# Antibody Fv variants against a Pseudomonas DUF2442 domain-containing protein

Target, a DUF2442 domain-containing protein from Pseudomonas: MISKAKIKSVKPAPGKHALQVEFVNGKRYDVDLREHVRQFPALKPLEDLSLFATAQLGEWGFDVSWGDEIELAAVTLHRLALEQAGEVMPS

Starting Fv, with the heavy chain (HC) and light chain (LC) each numbered sequentially: VH: QVQLQESGPGLVKPSETLSLTCTVSGFLDGDYGIHWVRQAPGKGLEWLGVIYPGLIKAYNTPFTSRLTISVDTSKNQFSLKLSSVTAADTAVYYCARSDLDYIDHWGQGTLVTVSS VL: EIVLTQSPDFQSVTPKEKVTITCRASQSVGSSLHWYQQKPDQSPKLLIKHASESMSGIPSRFSGSGSGTDFTLTINSLEAEDAATYYCQQWYTSPLTFGQGTKLEIK

Structure prediction before any mutation:
């Protein structure tokens, strides 16, 4: 269960507020974060695409961070990936 | 009505980890942030960081190497851990809830003294 | 980081007089500027959100104005219970920052 949301790799999509995410089950998604960057004051610095492009996968694959200041959990990226792709969350 | 209550030890030795819990009651649905803010005696307010539903976190830059904010959503309990404390970390620590970009509810605060 | 600078740092005032506190932001925060009152030994209390929107239950003598970089909190007829420290706060962007505070005392 936990391993389904574990991220194998992450790459910022060029020129936009999206992440290309591969989960450990081998599935790949483009995850759009434009609304989150707009909605959350905590994420507003990420409007700067050069800062957004610094996205790094956490050591254990359970989060993505931008510098040391901003973190987003892998489970949240997994939920967004499925929602944006029109898929049903596995139980 | 939303209520926040801080708890934890009032005295912490230098170099140890300060650990606090915020219990939130009267919680309502929505996009809220739970913040930690501190105030050294006789000084102003200093923001430490925030955690949202979905485990979105942001920290104030000076604290990124020492501070962890976490949540147990099943208990509506939020935690702060600040490692390697010094006398400069002596302060009243508040947990607080934000709506949009402003803080609308504050806990009563808990004094933590860092002393030998 | 957006620095908020308040003026004055301290003011001793006579009851029933008008008090004006200013907050200047180092860069524009639009209307994302909020005012808090902190009485001695108490938690902060939100007075005004988004520069000018008074919270429910706040006495009408409190008002806020401004946008961009220059903001004002006004107390139109000071009462003894208004002795407190006042802070402005922004979260237009992270990190969330407060002004250094303005302490009001009663003469």

All structures, and the binding outcomes drawn from them, were computed rather than measured.

## LC S94F

For the LC S94F variant, predicted binding deteriorated sharply relative to the starting Fv, which served as the first template. LC S94, in CDR-L3, had hydrogen-bonded to the backbone of target P41 and rested against target A42 and P45. With phenylalanine, the complex could not be modelled reliably. The ring may have been too large for a position so close to the target backbone.

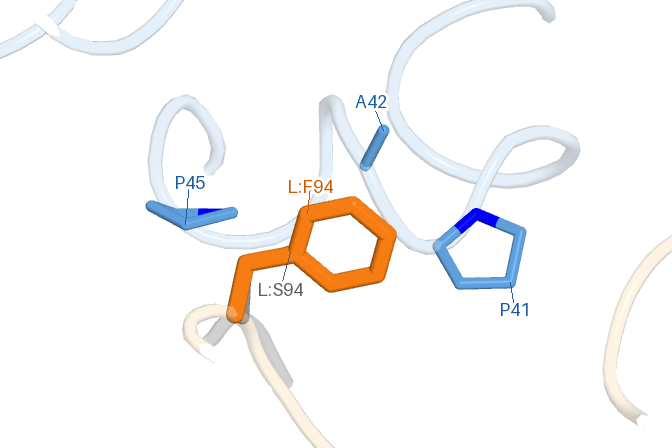
LC S94F beside target P41, A42 and P45, with the old side chain in gray, the new one in orange and target residues in blue. Here and below, any dashes link polar atoms that lie close in one sampled model; only those that persist from model to model count as bonds in the text.

## HC Y52L

The HC Y52L variant was predicted to engage the target less strongly than the template did. Like tyrosine, leucine at this CDR-H2 position lay against target F40, but the surrounding contacts shifted. HC P53 reached target F40, and HC L100 reached target Q39 and F40. Meanwhile, HC I56 lost target F40, and both HC A58 and LC W91 lost target A42. The new packing apparently did not make up for the old, and tyrosine was retained.

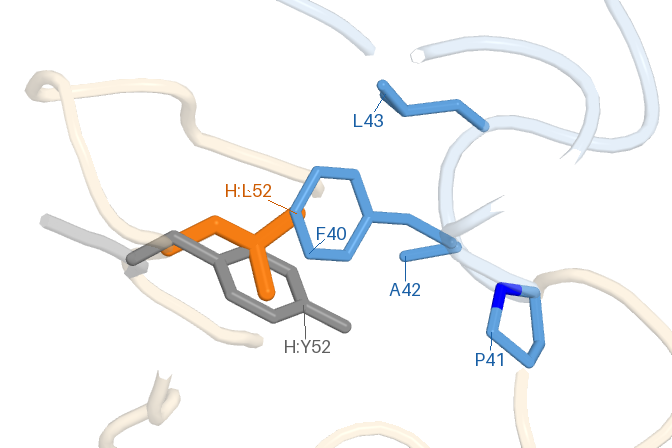
HC Y52L with target F40, P41, A42 and L43.

## HC G54W

Given HC G54W, the Fv was expected to bind worse than the template. This CDR-H2 position kept its backbone hydrogen bond to target T76, and the indole added packing against that residue. HC L100 also gained contact with target F40. However, LC W91 parted from target A42, and LC S94 lost its hydrogen bond to the target P41 backbone. Accommodating tryptophan may have shifted the Fv at the light chain's expense, and the mutation was dropped.

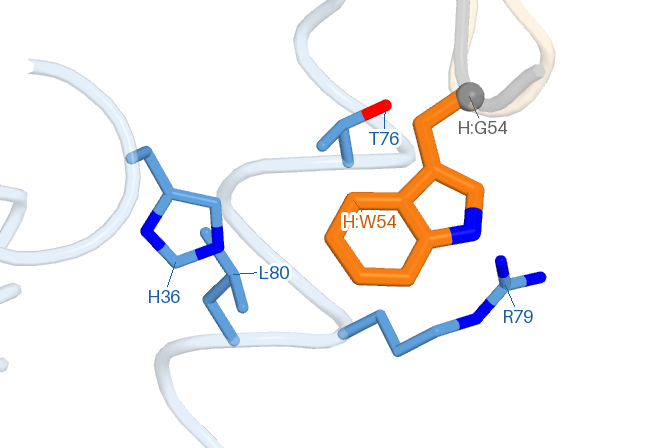
HC G54W with target H36, T76, R79 and L80.

## HC Y52F

With HC Y52F, modelled binding fell far below that of the template. The mutation removed only the hydroxyl from the ring that had contacted target F40, yet no dependable binding arrangement emerged. No hydrogen bond from that hydroxyl to the target had been identified, so the contacts did not explain the size of the loss.

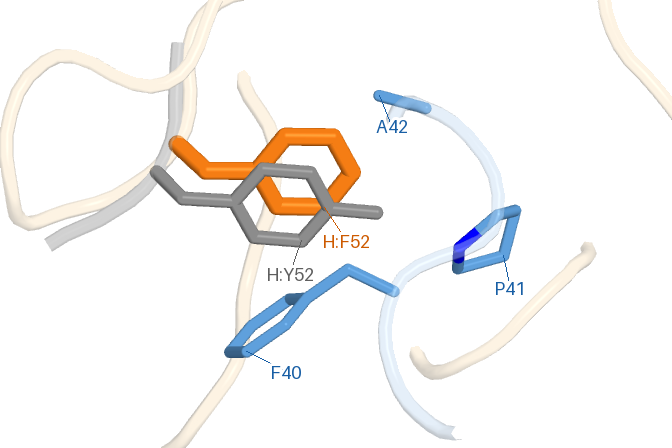
HC Y52F with target F40, P41 and A42.

## LC S94L

According to the prediction, the LC S94L variant bound worse than the template. Leucine preserved the packing against target A42 and P45 and extended to target I70, but it had no hydroxyl to offer the target P41 backbone. Contacts between HC A58 and target A42, and between LC T93 and target K44, also disappeared. A small polar residue seemed to suit this site better than added hydrophobic surface, and serine stayed.

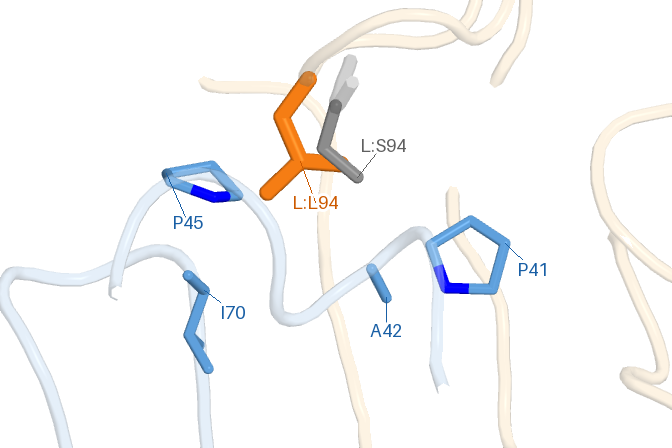
LC S94L with target P41, A42, P45 and I70.

## HC L55G

For the HC L55G variant, computed binding was much poorer than for the template. HC L55, in CDR-H2, had packed against target A73, and without its side chain the Fv could not be placed on the target with confidence. Glycine probably both removed a hydrophobic contact and loosened a loop whose backbone hydrogen-bonded to the target.

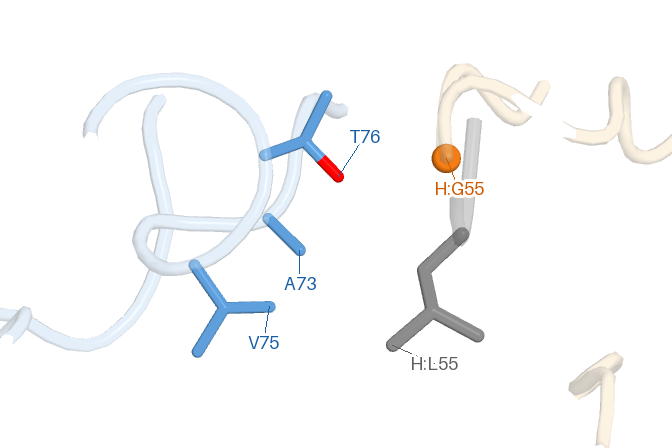
HC L55G with target A73, V75 and T76.

## HC Y52S

The HC Y52S variant was predicted to engage the target far less strongly than the template did. Serine offered a hydroxyl but lacked the ring that had met target F40, and the resulting model was too uncertain for contacts to be assigned. A hydroxyl on a short side chain appeared to be no substitute for tyrosine, and the starting Fv remained the template.

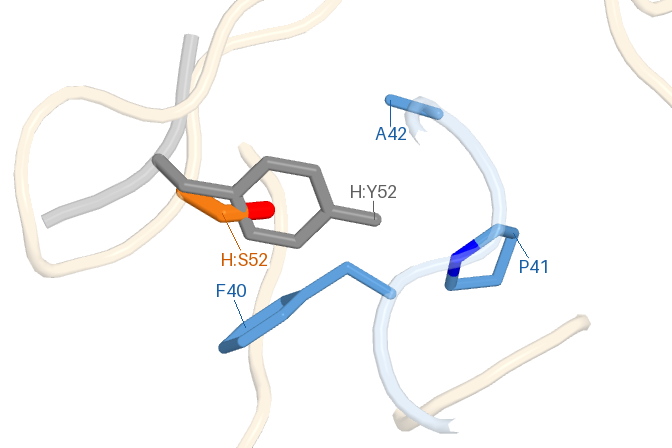
HC Y52S with target F40, P41 and A42.

## LC W91G

Given LC W91G, the Fv was expected to bind better than the template. The CDR-L3 tryptophan had packed against target P41 and A42, whereas glycine only grazed P41. The side-chain hydrogen bond from LC S94 to the target P41 backbone was also lost, but HC Y52 gained contact with target A42. Removing the indole may have let this part of the target settle against CDR-H2. The variant became the template.

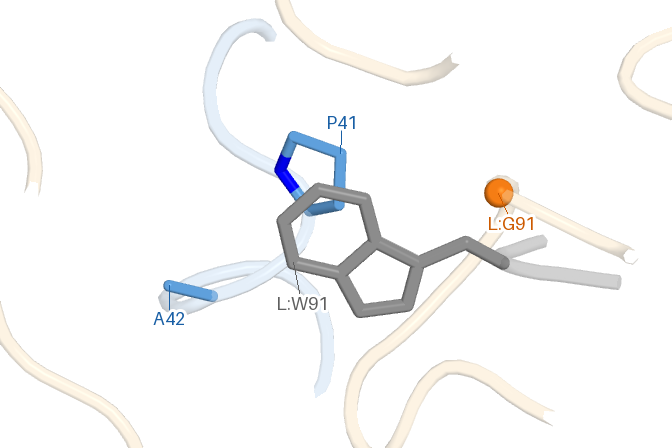
LC W91G with target P41 and A42.

## LC S94D

With LC S94D, predicted binding dropped steeply relative to the new template. There, serine had packed against target A42 and P45 and shared a backbone-to-backbone hydrogen bond with target P41. Aspartate yielded no trustworthy model of the complex. Although fairly small, it would have placed a negative charge near backbone carbonyls and nonpolar side chains, probably a poor setting for a carboxylate.

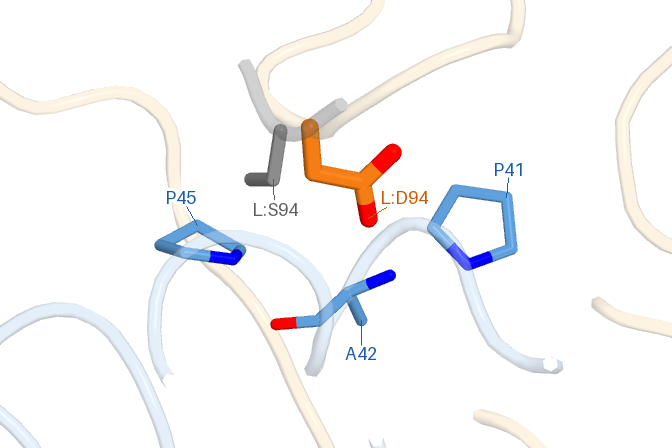
LC S94D with target P41, A42 and P45.

## HC G54I

According to the prediction, the HC G54I variant bound better than the template. Isoleucine kept the backbone hydrogen bond to target T76 and added packing against target F40, while the neighbouring HC L55 formed a main-chain hydrogen bond with target A73. Tryptophan, tried on the earlier template, had packed against target T76 instead. This suggested that the position benefited from a moderately sized hydrophobic group able to meet target F40. HC G54I was carried forward.

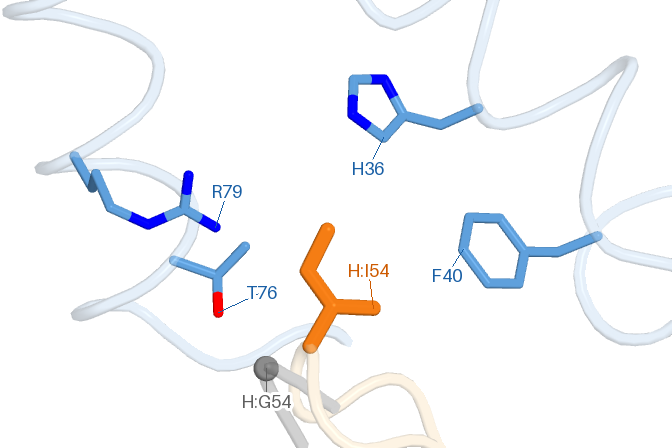
HC G54I with target H36, F40, T76 and R79.

## HC L55I

For the HC L55I variant, modelled binding deteriorated relative to the template. Isoleucine retained both the packing and the main-chain hydrogen bond with target A73, so the contacts offered no explanation. Branching closer to the backbone may have fitted this stretch of CDR-H2 less comfortably, and leucine was kept.

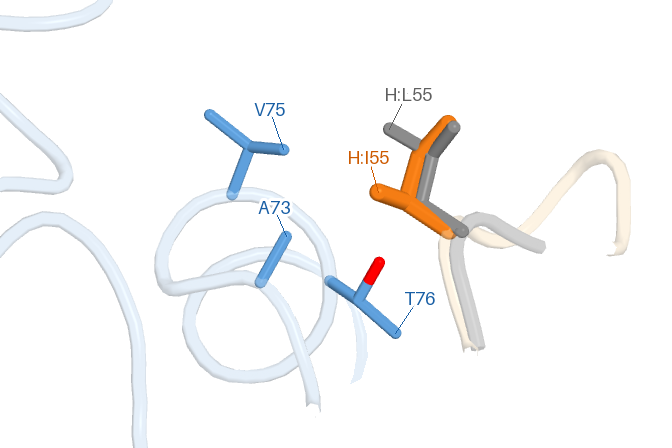
HC L55I with target A73, V75 and T76.

## HC D31Y and HC Y32S

The variant combining HC D31Y and HC Y32S in CDR-H1 was predicted to engage the target more strongly than the template did. HC D31 had hydrogen-bonded to target Q39 and packed against target F40, and tyrosine kept only the packing. HC position 32 made no persistent target contact with either residue. Elsewhere, HC K57 gained packing against target E71, and HC Y52 lost target A42. An aromatic neighbour may have suited target F40 better than a carboxylate, but neither mutation was tested alone, so neither could be credited. Both entered the template.

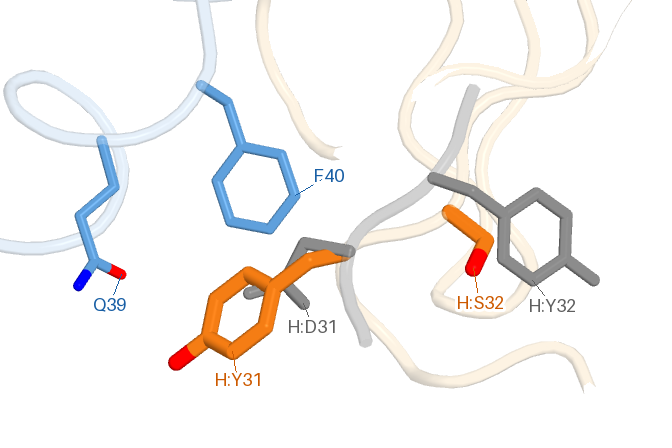
HC D31Y and HC Y32S with target Q39 and F40.

## HC G30L

Given HC G30L, the Fv was expected to bind about as well as the template. Glycine and leucine at this CDR-H1 position each made only glancing contact with target F40. The added hydrophobic side chain apparently found little target surface to cover, and it was not adopted.

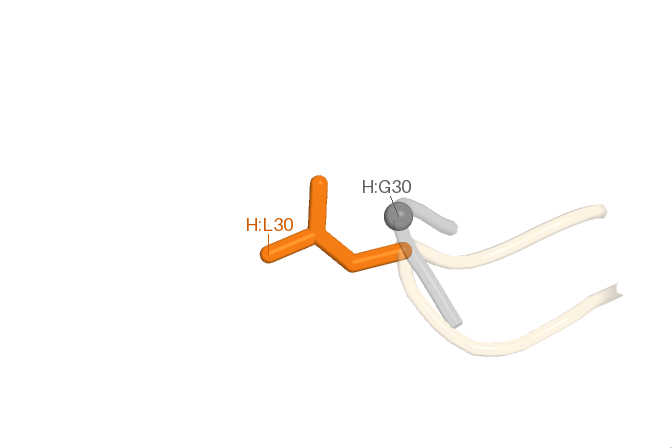
HC G30L, with no target residue near enough to be drawn.

## HC Y52F on the updated template

With HC Y52F, computed binding declined relative to the updated template. This time the complex could be interpreted, and phenylalanine packed against target F40 as tyrosine had. The contacts again left the loss unexplained, although its recurrence in a different background suggested a role for the hydroxyl, perhaps in positioning the ring or the loop. Tyrosine was retained.

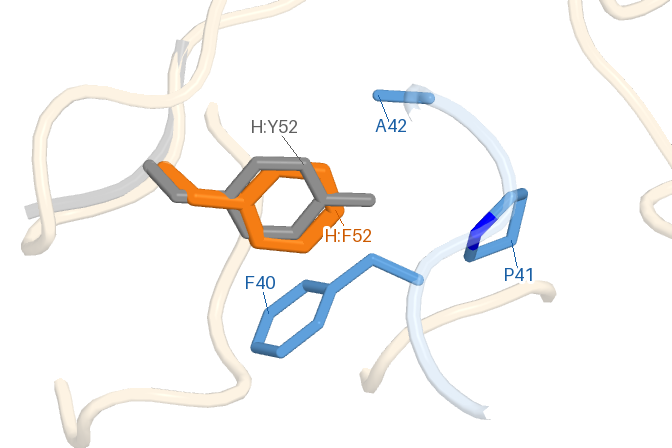
HC Y52F beside target F40, P41 and A42.

## HC P53L

According to the prediction, the HC P53L variant bound better than the template. Neither proline nor leucine at this CDR-H2 position touched the target consistently, but the adjacent HC Y52 regained its contact with target A42. The benefit was therefore probably indirect: proline restricts the backbone, and replacing it may have allowed the loop to present its other side chains more favorably. The mutation was carried forward.

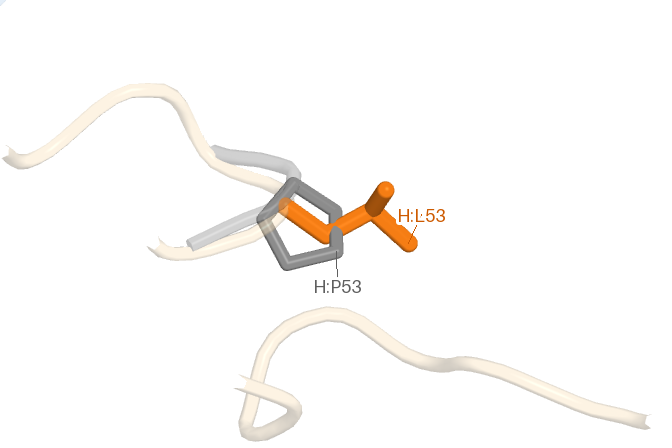
HC P53L, with no target residue within drawing range.

## HC A58V and LC S94Y

For the variant carrying HC A58V and LC S94Y, predicted binding deteriorated greatly relative to the template. Valine, in CDR-H2, kept alanine's contact with target A42 and added target I70. Tyrosine packed against target P41 and A42, but the hydrogen bonds that LC S94 had made to their backbones were gone. HC Y31 gained target Q39, while packing was lost between HC K57 and target E71, HC L100 and target F40, and LC Y92 and target K44.

Enlarging two residues that both faced target A42 may have crowded the site. The result agreed with the other LC S94 replacements, but the share of each mutation could not be separated, and neither was kept.

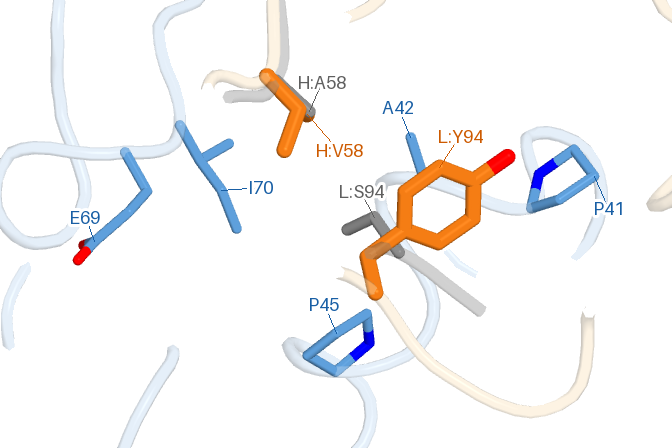
HC A58V and LC S94Y with target P41, A42, P45, E69 and I70.

## LC G91D

The LC G91D variant was predicted to engage the target much less strongly than the template did. Aspartate, like glycine, only brushed target P41. HC I54 gained packing against target T76 and HC L100 against target Q39, so the contacts did not account for the decline. A charge in a confined space may have been costly to desolvate. Since glycine had also outperformed tryptophan, the position seemed to favor leaving room.

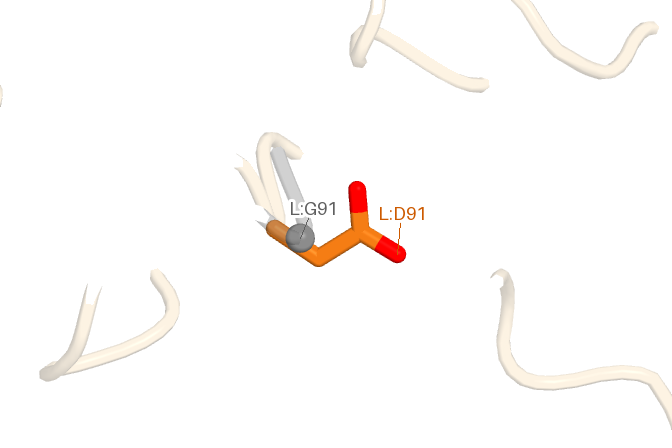
LC G91D, with no target residue close enough to appear.

## HC Y52N

Given HC Y52N, the Fv was expected to bind worse than the template. Tyrosine had packed against target F40 and A42, whereas asparagine scarcely reached F40. The shorter polar side chain presumably could not span the same nonpolar surface. Like leucine, phenylalanine and serine, it lacked tyrosine's combination of ring and hydroxyl, and it was not adopted.

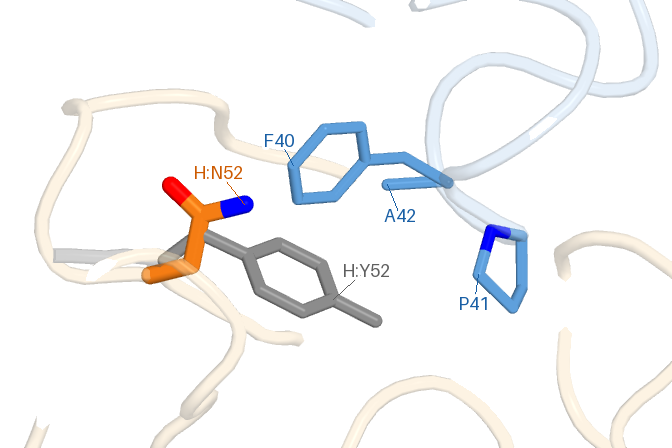
HC Y52N with target F40, P41 and A42.

## The final Fv and the preferences of the target

The best design carried HC D31Y, Y32S, P53L and G54I together with LC W91G. It was predicted to bind far better than the starting Fv, and its interface was modelled with confidence.

Final Fv: VH: QVQLQESGPGLVKPSETLSLTCTVSGFLDGYSGIHWVRQAPGKGLEWLGVIYLILIKAYNTPFTSRLTISVDTSKNQFSLKLSSVTAADTAVYYCARSDLDYIDHWGQGTLVTVSS VL: EIVLTQSPDFQSVTPKEKVTITCRASQSVGSSLHWYQQKPDQSPKLLIKHASESMSGIPSRFSGSGSGTDFTLTINSLEAEDAATYYCQQGYTSPLTFGQGTKLEIK

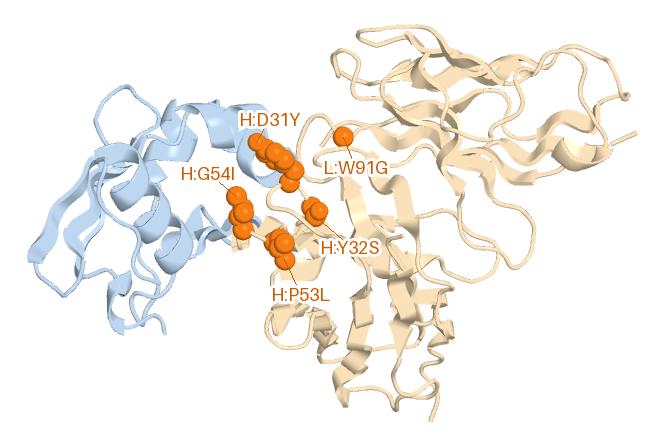
The final complex, with the target in pale blue, the Fv in pale orange and side chains that differ from the start as orange spheres.

The predictions favored an interface built on CDR-H2. The backbones of HC L55, K57 and Y59 paired with those of target strand residues A73, E71 and E69, respectively, and HC K57 also formed a salt bridge with target E71. Framework residues HC T61 and T64 extended the contact around target D68 and E69. At HC position 55, leucine was preferred to both glycine and isoleucine.

Around target F40, the models favored aromatic and aliphatic side chains, supplied by HC Y31, Y52, I54, I56 and L100. Tyrosine surpassed every replacement tried at HC position 52. Isoleucine helped at HC position 54, where tryptophan had hurt, and leucine was preferred to proline at HC position 53 despite making no steady contact.

Near target P41 and A42, the predictions favored small, uncharged residues: glycine at LC position 91 and a hydrogen-bonding serine at LC position 94, with alanine retained at HC position 58. Beside them, LC Y92 and T93 rested against target K44. The changes to avoid, on this evidence, were bulk or negative charge at LC positions 91 and 94 and the replacement of HC Y52 or L55, even by close chemical relatives.